Shaping a nanobody against a hydrogenase maturation protease

The target is a hydrogenase maturation protease from Myxococcota, or possibly one domain of it. The site spans a helix carrying glutamates, a neighboring strand and nearby loops.

Target sequence: MAVRVIALGSPHGGDDALALELGASLGERYGERVELRLAGRPGPGLLDLLETAAPVLLLDVVRSAASPGTVHRVPLAELESRSLAEEQVSSHGFGPGEALELGRVLGRVLPRGTFVGLEGERFELGAEPSPAMRAACVRFAAAASDALEQLEQERASCTNRV

Starting nanobody: QVQLVESVGGLVQPGDSLRLSCAASGPTEDILAVAWFRQVPGKEREFVSHIAFNGKTKYADSVEGRFTISRDSAKRTVYLQMNTLAPEDTAAYYCAAQFFGQRVGYRPSYFASWGQGTLVTVSS

Structure prediction before any mutation:
């Protein structure tokens, strides 16, 4: 079963679009090897996208105490315990950490997978990434590709047992 | 619901150009991308061109270099400029939209909204 890649963000929100752009780029690179969802900012609707037996790669741009350009990589099961407390000044609404916590409270079975996040800098409508943020996007893409391929290897090992 | 309306197509000669437009109405902010497909009688719909939310474009090999997709966001309209038309370009042309949250790709099944289609005929 192909890895489901879920990218979050606002297409016109400056750096908030960068995970959507990365998701689109992964879809082009990997083709039908992935099941791509560019989800916008679905709020609690993220739980519907997480209702899958496939492993999940979840991509987002975050704002926390970390410096802009920091790349976060955590198992999906662990996301609530770290980034949520810092993410959550919710002038930006309902984030992935809030969705995962809601899913656990509601008794949802969450998929196996990896969250890869980029610490953003500029969120104004139409803002361009800074040079430092453009450099960080290279590291963001590398981390996401690595996580994706690791999830594929885990699936391939199970599928290809002979 | 998003509604898509194509411009009138036409009958043209080989080597001519034609521009199609696709006007979108409704909650267009949910649109992830717009694509053009075409269908020849007796065959399945064929991918032609795609323009994504970030302005990136993709073309089928058979039209790359001759066709150009573009978007005017203020008018909520996508265009397909078709240059150097040949008889093999004769088809019904459809614009289609795919949305955030849905599966993304170039197969017709990944597009939830469709125009009614417009006929382009390139006479031999």
């Amino acid at each position: 079963m192909a890895v489901r890649v879920i990218a979050l963000g606002s297409p016109h929100g400056g750096d908030d679009a960068l995970a959507l752009e990365l998701g689109a780029s992964l879809g082009e690179r990997y083709g039908e090897r992935v099941e791509l969802r560019l989800a916008g900012r679905p709020g609690p609707g993220l739980l519907d996208l997480l209702e899958t037996a496939a492993p999940v790669l979840l991509l987002d741009v975050v704002r926390s105490a970390a410096s802009p350009g920091t790349v976060h990589r955590v198992p999906l099961a662990e996301l609530e315990s770290r980034s949520l407390a810092e993410e959550q000044v919710s002038s930006h609404g309902f984030g992935p950490g809030e969705a995962l916590e809601l899913g656990r409270v509601l008794g949802r079975v969450l998929p196996r997978g990896t969250f890869v996040g980029l610490e953003g800098e500029r969120f104004e409508l139409g803002a361009e990434p800074s040079p430092a943020m453009r450099a960080a996007c290279v590291r963001f893409a590398a981390a996401a590709s690595d996580a994706l391929e690791q999830l594929e290897q885990e699936r391939a090992s199970c599928t290809n047992r002979v | 619901q998003v509604q898509l309306v194509e411009s009138v197509g036409g009958l043209v000669q080989p080597g001519d150009s034609l521009r199609l437009s696709c006007a979108a109405s409704g909650p267009t902010e949910d649109i992830l991308a717009v694509a053009w497909f075409r269908q020849v009688p007796g065959k399945e719909r064929e991918f032609v061109s795609h323009i994504a939310f970030n302005g990136k474009t993709k073309y089928a090999d058979s039209v790359e270099g001759r066709f150009t997709i573009s978007r005017d966001s203020a008018k909520r309209t996508v265009y397909l400029q078709m240059n150097t038309l040949a008889p093999e370009d004769t088809a019904a042309y459809y614009c289609a939209a795919q949305f955030f949250g849905q599966r993304v790709g170039y197969r017709p099944s990944y597009f939830a909204s469709w125009g009614q289609g417009t006929l382009v005929t390139v006479s031999s």

Numbering runs sequentially along each chain, not by an antibody scheme. Every structure and effect on binding here comes from prediction, and none is measured. Each variant builds on the working design, the best one so far.

We begin with R103W+V104I in the binder's CDR3 loop. R103 forms a salt bridge with target E32 and lies against E35 and R37, while V104 rests on target L36 and L38, its backbone hydrogen-bonded to L36. Our model suggests that the pair severely hinders recognition. No reliable complex emerges, and neither mutation can be blamed separately.

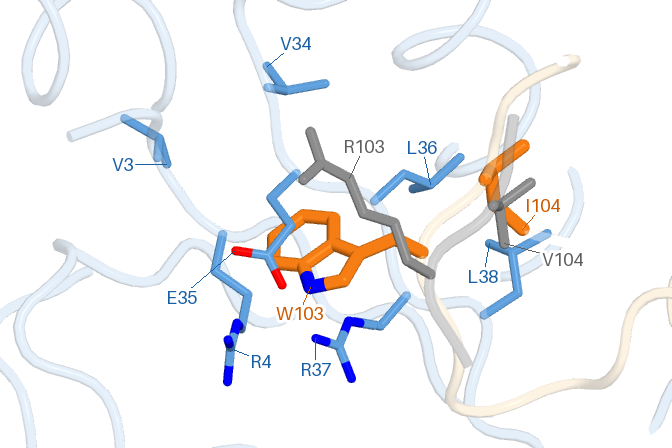
R103W+V104I overlaid on the earlier pose near target E35 to L38, with old side chains gray, new ones orange and target residues blue. Here and below, any dashes link polar atoms that lie close in one sampled model; some don't hold up in repeat predictions, and the text doesn't count them.

Next comes G101Y+R103Y. Besides replacing that arginine, it alters G101, whose backbone hydrogen-bonds to target R37 and L38. The change sharply decreases predicted affinity, leaving the binder's placement uncertain. A ring may not fit where glycine approaches the strand so closely, though the lost arginine could also be responsible.

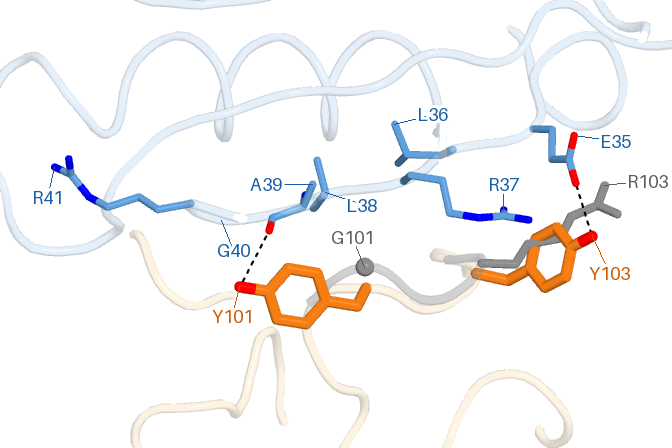
G101Y+R103Y beside target E35 to R41.

F100S+Y106L+Y110E replaces aromatic residues along CDR3. F100 sits against target P11 and L38, Y106 hydrogen-bonds to target E28, and Y110 grazes E32. Introduced into the working design, these mutations produce a large predicted loss in binding, with no dependable pose. Plausibly, serine gives up hydrophobic contact, leucine cannot hydrogen-bond, and glutamate repels the acidic surface.

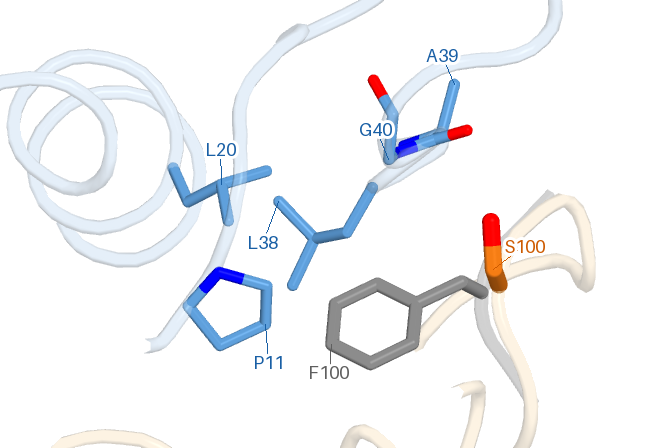
F100S near target P11, L20 and L38.

V104W enlarges the valine lying on target L36 and L38. This variant is predicted to bind more favorably than the working design, and takes its place. Tryptophan keeps the leucine contacts and the backbone bond while also reaching target A24. Its broad ring probably covers hydrophobic surface between strand and helix that valine leaves open.

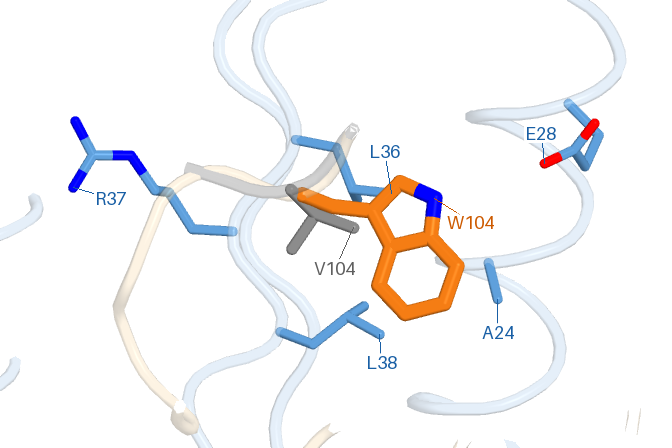
V104W among target A24, E28, L36 and L38.

F100I+W104V restores that valine and changes F100, now touching target P11, L38, A39 and G40. Our model suggests that this greatly weakens recognition, and it cannot place the binder convincingly. Since the starting design docks with valine, isoleucine is the likely cause of the lost pose, perhaps because it cannot spread over the patch as a flat ring does.

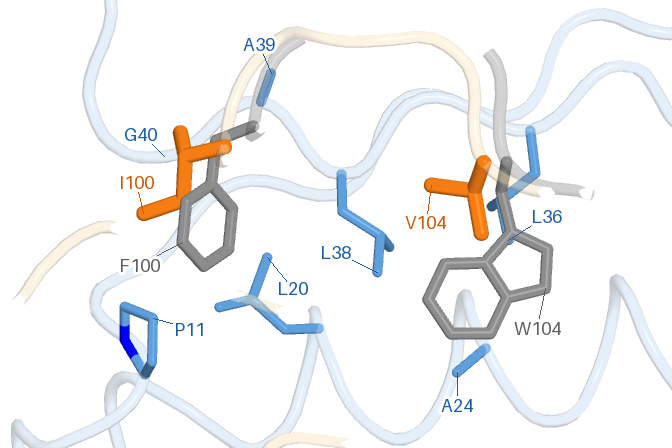
F100I+W104V near target P11, A24, L36 and L38.

D30R+F53W+Q102G spans all the CDR loops. D30 has no lasting target contact, F53 in CDR2 lies on target P11, L20 and E21, and Q102 skims L36 to L38. The combination increases predicted affinity and becomes the working design. W53 extends to target A24 and L38 and hydrogen-bonds to the backbone of P11, while the other positions stay peripheral. The larger ring is the likeliest contributor, but it is not tested alone.

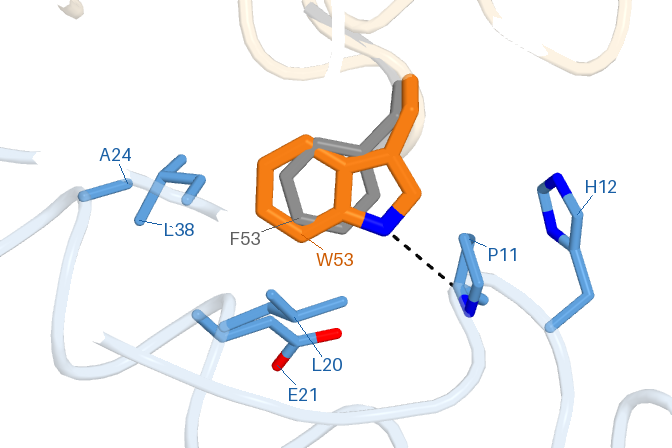
F53W beside target P11, L20, E21, A24 and L38.

R103H+W104F+Y106H changes the binder's salt bridge partner for target E32, its ring on L36 and L38, and its hydrogen-bond partner for E28. The result is a steep loss in modelled binding. H103 only brushes the strand, F104 keeps the leucine contacts without the backbone bond, and H106 disengages. W53 also loses its bond to target P11. New F100 contacts with target L20 and L38 apparently cannot compensate.

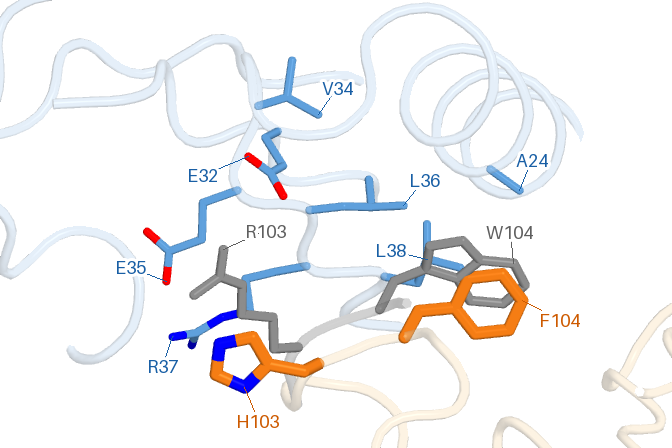
W104F+R103H along target E32 and V34 to L38.

R103Y alone tests the arginine that pairs with target E32 and lies along E35 and R37. In the modelled complex, this variant is expected to bind far less favorably than the working design. Tyrosine retains the strand contacts and even hydrogen-bonds to R37, but the salt bridge disappears, as does W53's bond to target P11. Positive charge appears to suit this acidic spot better than a neutral ring.

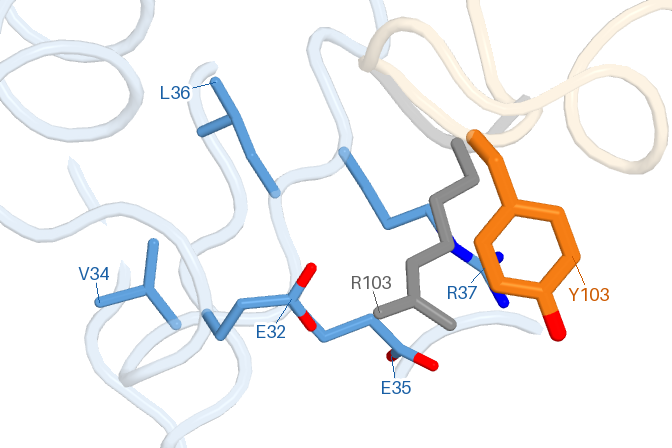
R103Y near target E32, E35 and R37.

W53H+R103W replaces the same arginine and shrinks the ring covering target P11, L20, E21, A24 and L38. Our model suggests that recognition suffers badly, and it finds no trustworthy arrangement. Histidine offers less hydrophobic surface, and tryptophan lacks arginine's charge, so both may contribute.

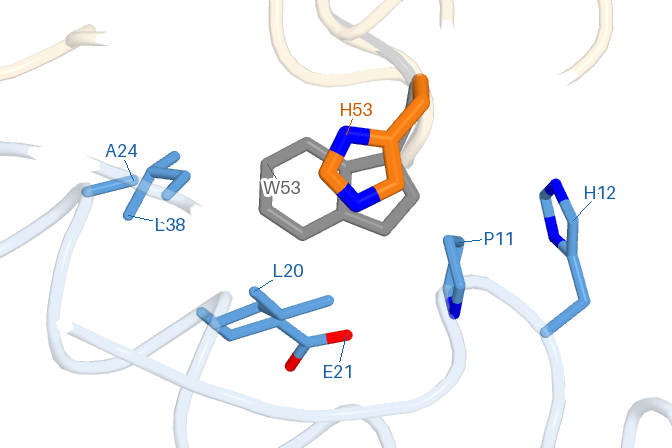
W53H overlaid on the earlier pose, near target P11, L20, E21 and L38.

G101D+Y106W alters the glycine bonded to target R37 and L38 and the tyrosine bonded to E28. The change greatly decreases predicted affinity. Neither new residue holds a steady contact, binder K58 loses its salt bridge to target E28, and W53 lets go of A24 and its bond to P11. Although F100 gains contacts, the pattern suggests that disturbing CDR3 also unsettles CDR2.

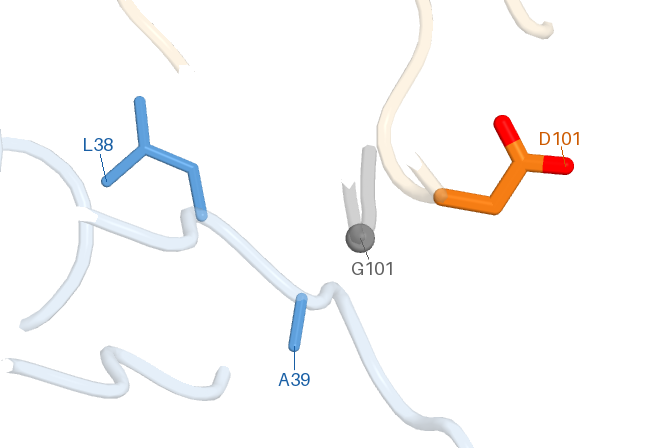
G101D beside target L38 and A39.

F99W+G101E+R107L combines that glycine position with F99, which stays clear of the target, and R107, another salt bridge partner for target E32. Together they produce a large predicted loss in binding. W99 remains uninvolved, and E101 keeps the bond to target L38 and touches A39, but loses the bond to R37. L107 makes no lasting contact, and W53's grip loosens again. The missing polar links probably matter.

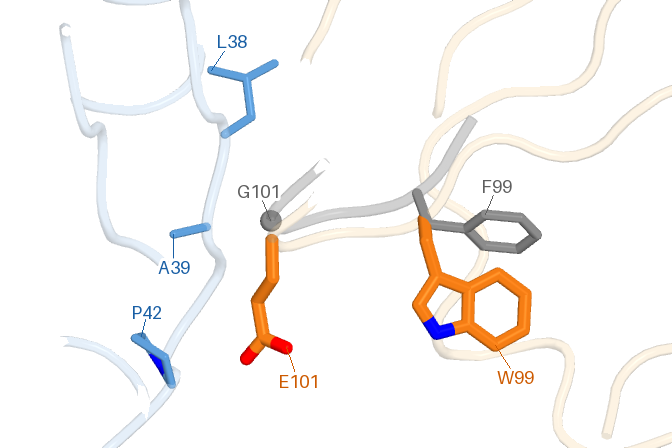
G101E+F99W near target L38, A39 and P42.

A112P changes a CDR3 residue with no steady target contact. The variant is predicted to bind about as favorably as the working design. Proline also stays off the interface, and the loop seems to tolerate its rigidity. Alanine is retained.

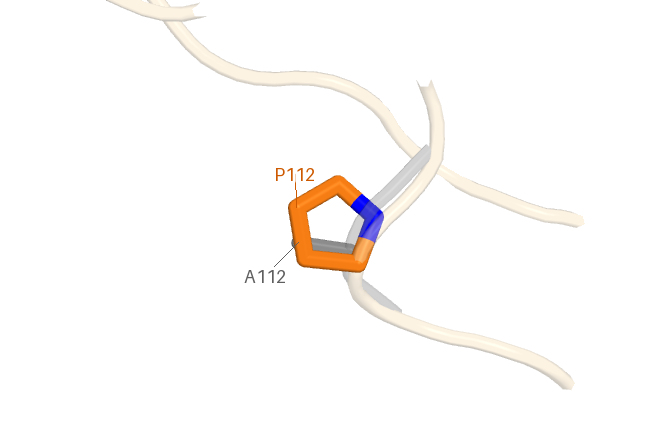
A112P, with no target residue close enough to show.

F100Y+G102N+R107Y changes the ring on target P11 and A39, the glycine skimming the strand, and the arginine paired with E32. Our model suggests that this hinders recognition. Y100 and N102 keep their predecessors' contacts, but Y107 merely grazes target E32, and W53's bond to P11 goes. The lost salt bridge is a reasonable suspect.

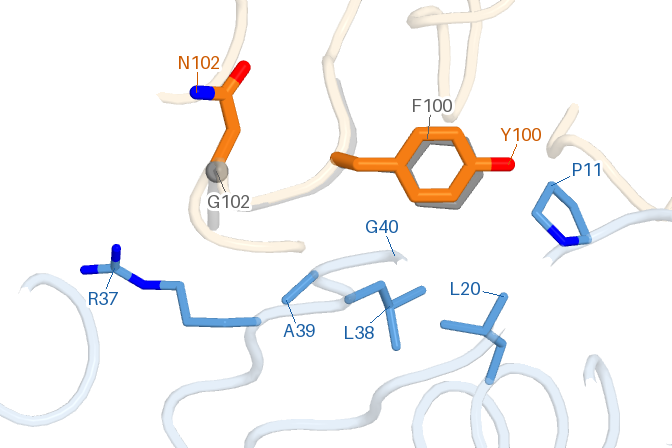
F100Y+G102N near target P11 and R37 to G40.

G101S+Y110M adds a small side chain to the glycine bonded to target R37 and L38, and replaces the tyrosine near E32. Predicted affinity falls sharply, and no credible pose remains. Even serine may crowd the strand or restrict the loop's backbone, though methionine could share the blame.

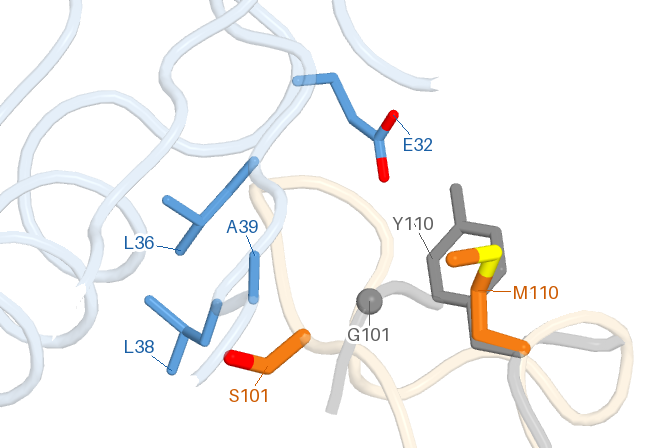
G101S+Y110M overlaid on the earlier pose, near target E32, L38 and A39.

N54H+K58L+G101D pairs the aspartate at that strand-binding glycine with CDR2 changes, where N54 brushes target E21 and K58 pairs with E28. These produce a heavy loss in modelled binding. H54 settles against E21, and binder K56 takes over the E28 salt bridge, but D101 loses the backbone bonds, and Y106 and W53 lose their hydrogen bonds. The replacement bridge seems unable to offset the weakened hold on the strand.

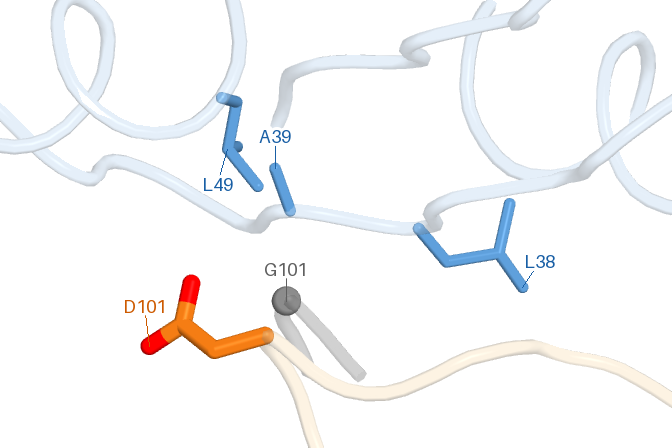
G101D near target L38, A39 and L49.

F100W+F111Y enlarges the ring on target P11 and A39 and changes F111, which has no steady target contact. In the modelled complex, this variant is expected to bind more favorably than the working design, and replaces it. W100 adds contacts with target L20 and L38, while Y111 stays off the interface. Fuller hydrophobic coverage probably explains the gain, though an indirect effect of Y111 is possible.

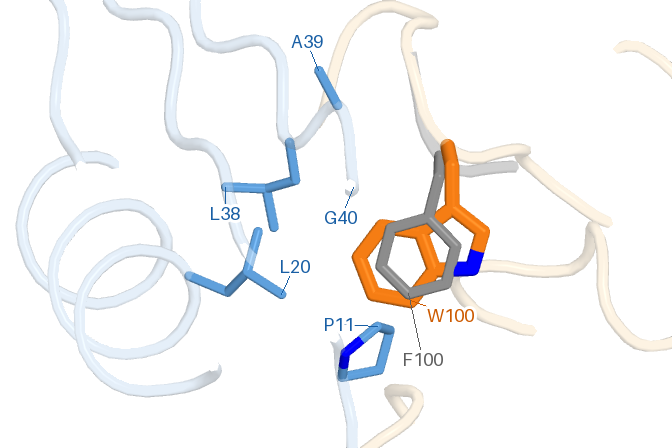
F100W among target P11, L20, L38 and A39.

The best design overall carries D30R+F53W+F100W+Q102G+V104W+F111Y. It is predicted to bind far better than the start, with a confidently modelled interface.

Final nanobody: QVQLVESVGGLVQPGDSLRLSCAASGPTERILAVAWFRQVPGKEREFVSHIAWNGKTKYADSVEGRFTISRDSAKRTVYLQMNTLAPEDTAAYYCAAQFWGGRWGYRPSYYASWGQGTLVTVSS

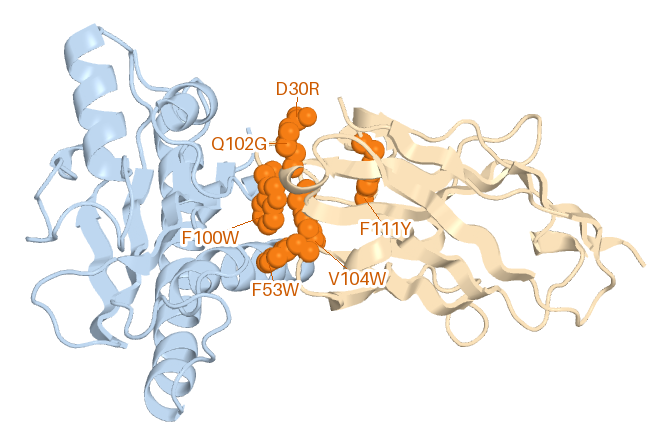
The final complex, with the target pale blue, the binder pale orange and side chains that differ from the start as orange spheres.

The predictions favor large aromatic side chains over the target's hydrophobic patch of P11, L20, A24, L36 and L38. Tryptophans at binder positions 53, 100 and 104 cover it, helped by L32, although only V104W is tested alone. Binder G101 and W104 hold the target strand through backbone hydrogen bonds.

Around that patch, the predictions favor positive charges and hydrogen-bond donors: binder K58 and Y106 for target E28, R107 and Y110 for E32, and N54 for E21. Arginine is also preferred at binder position 103, lying along target E35 and R37. Its salt bridge and W53's bond to target P11 are both absent from the final model, so neither appears essential in itself.

The changes to avoid are smaller side chains on the patch, rings in place of binder R103, removal of the glutamates' partners, and any side chain at binder G101. Most of these warnings rest on combined mutations, but every variant replacing G101 or R103 is predicted to bind far worse.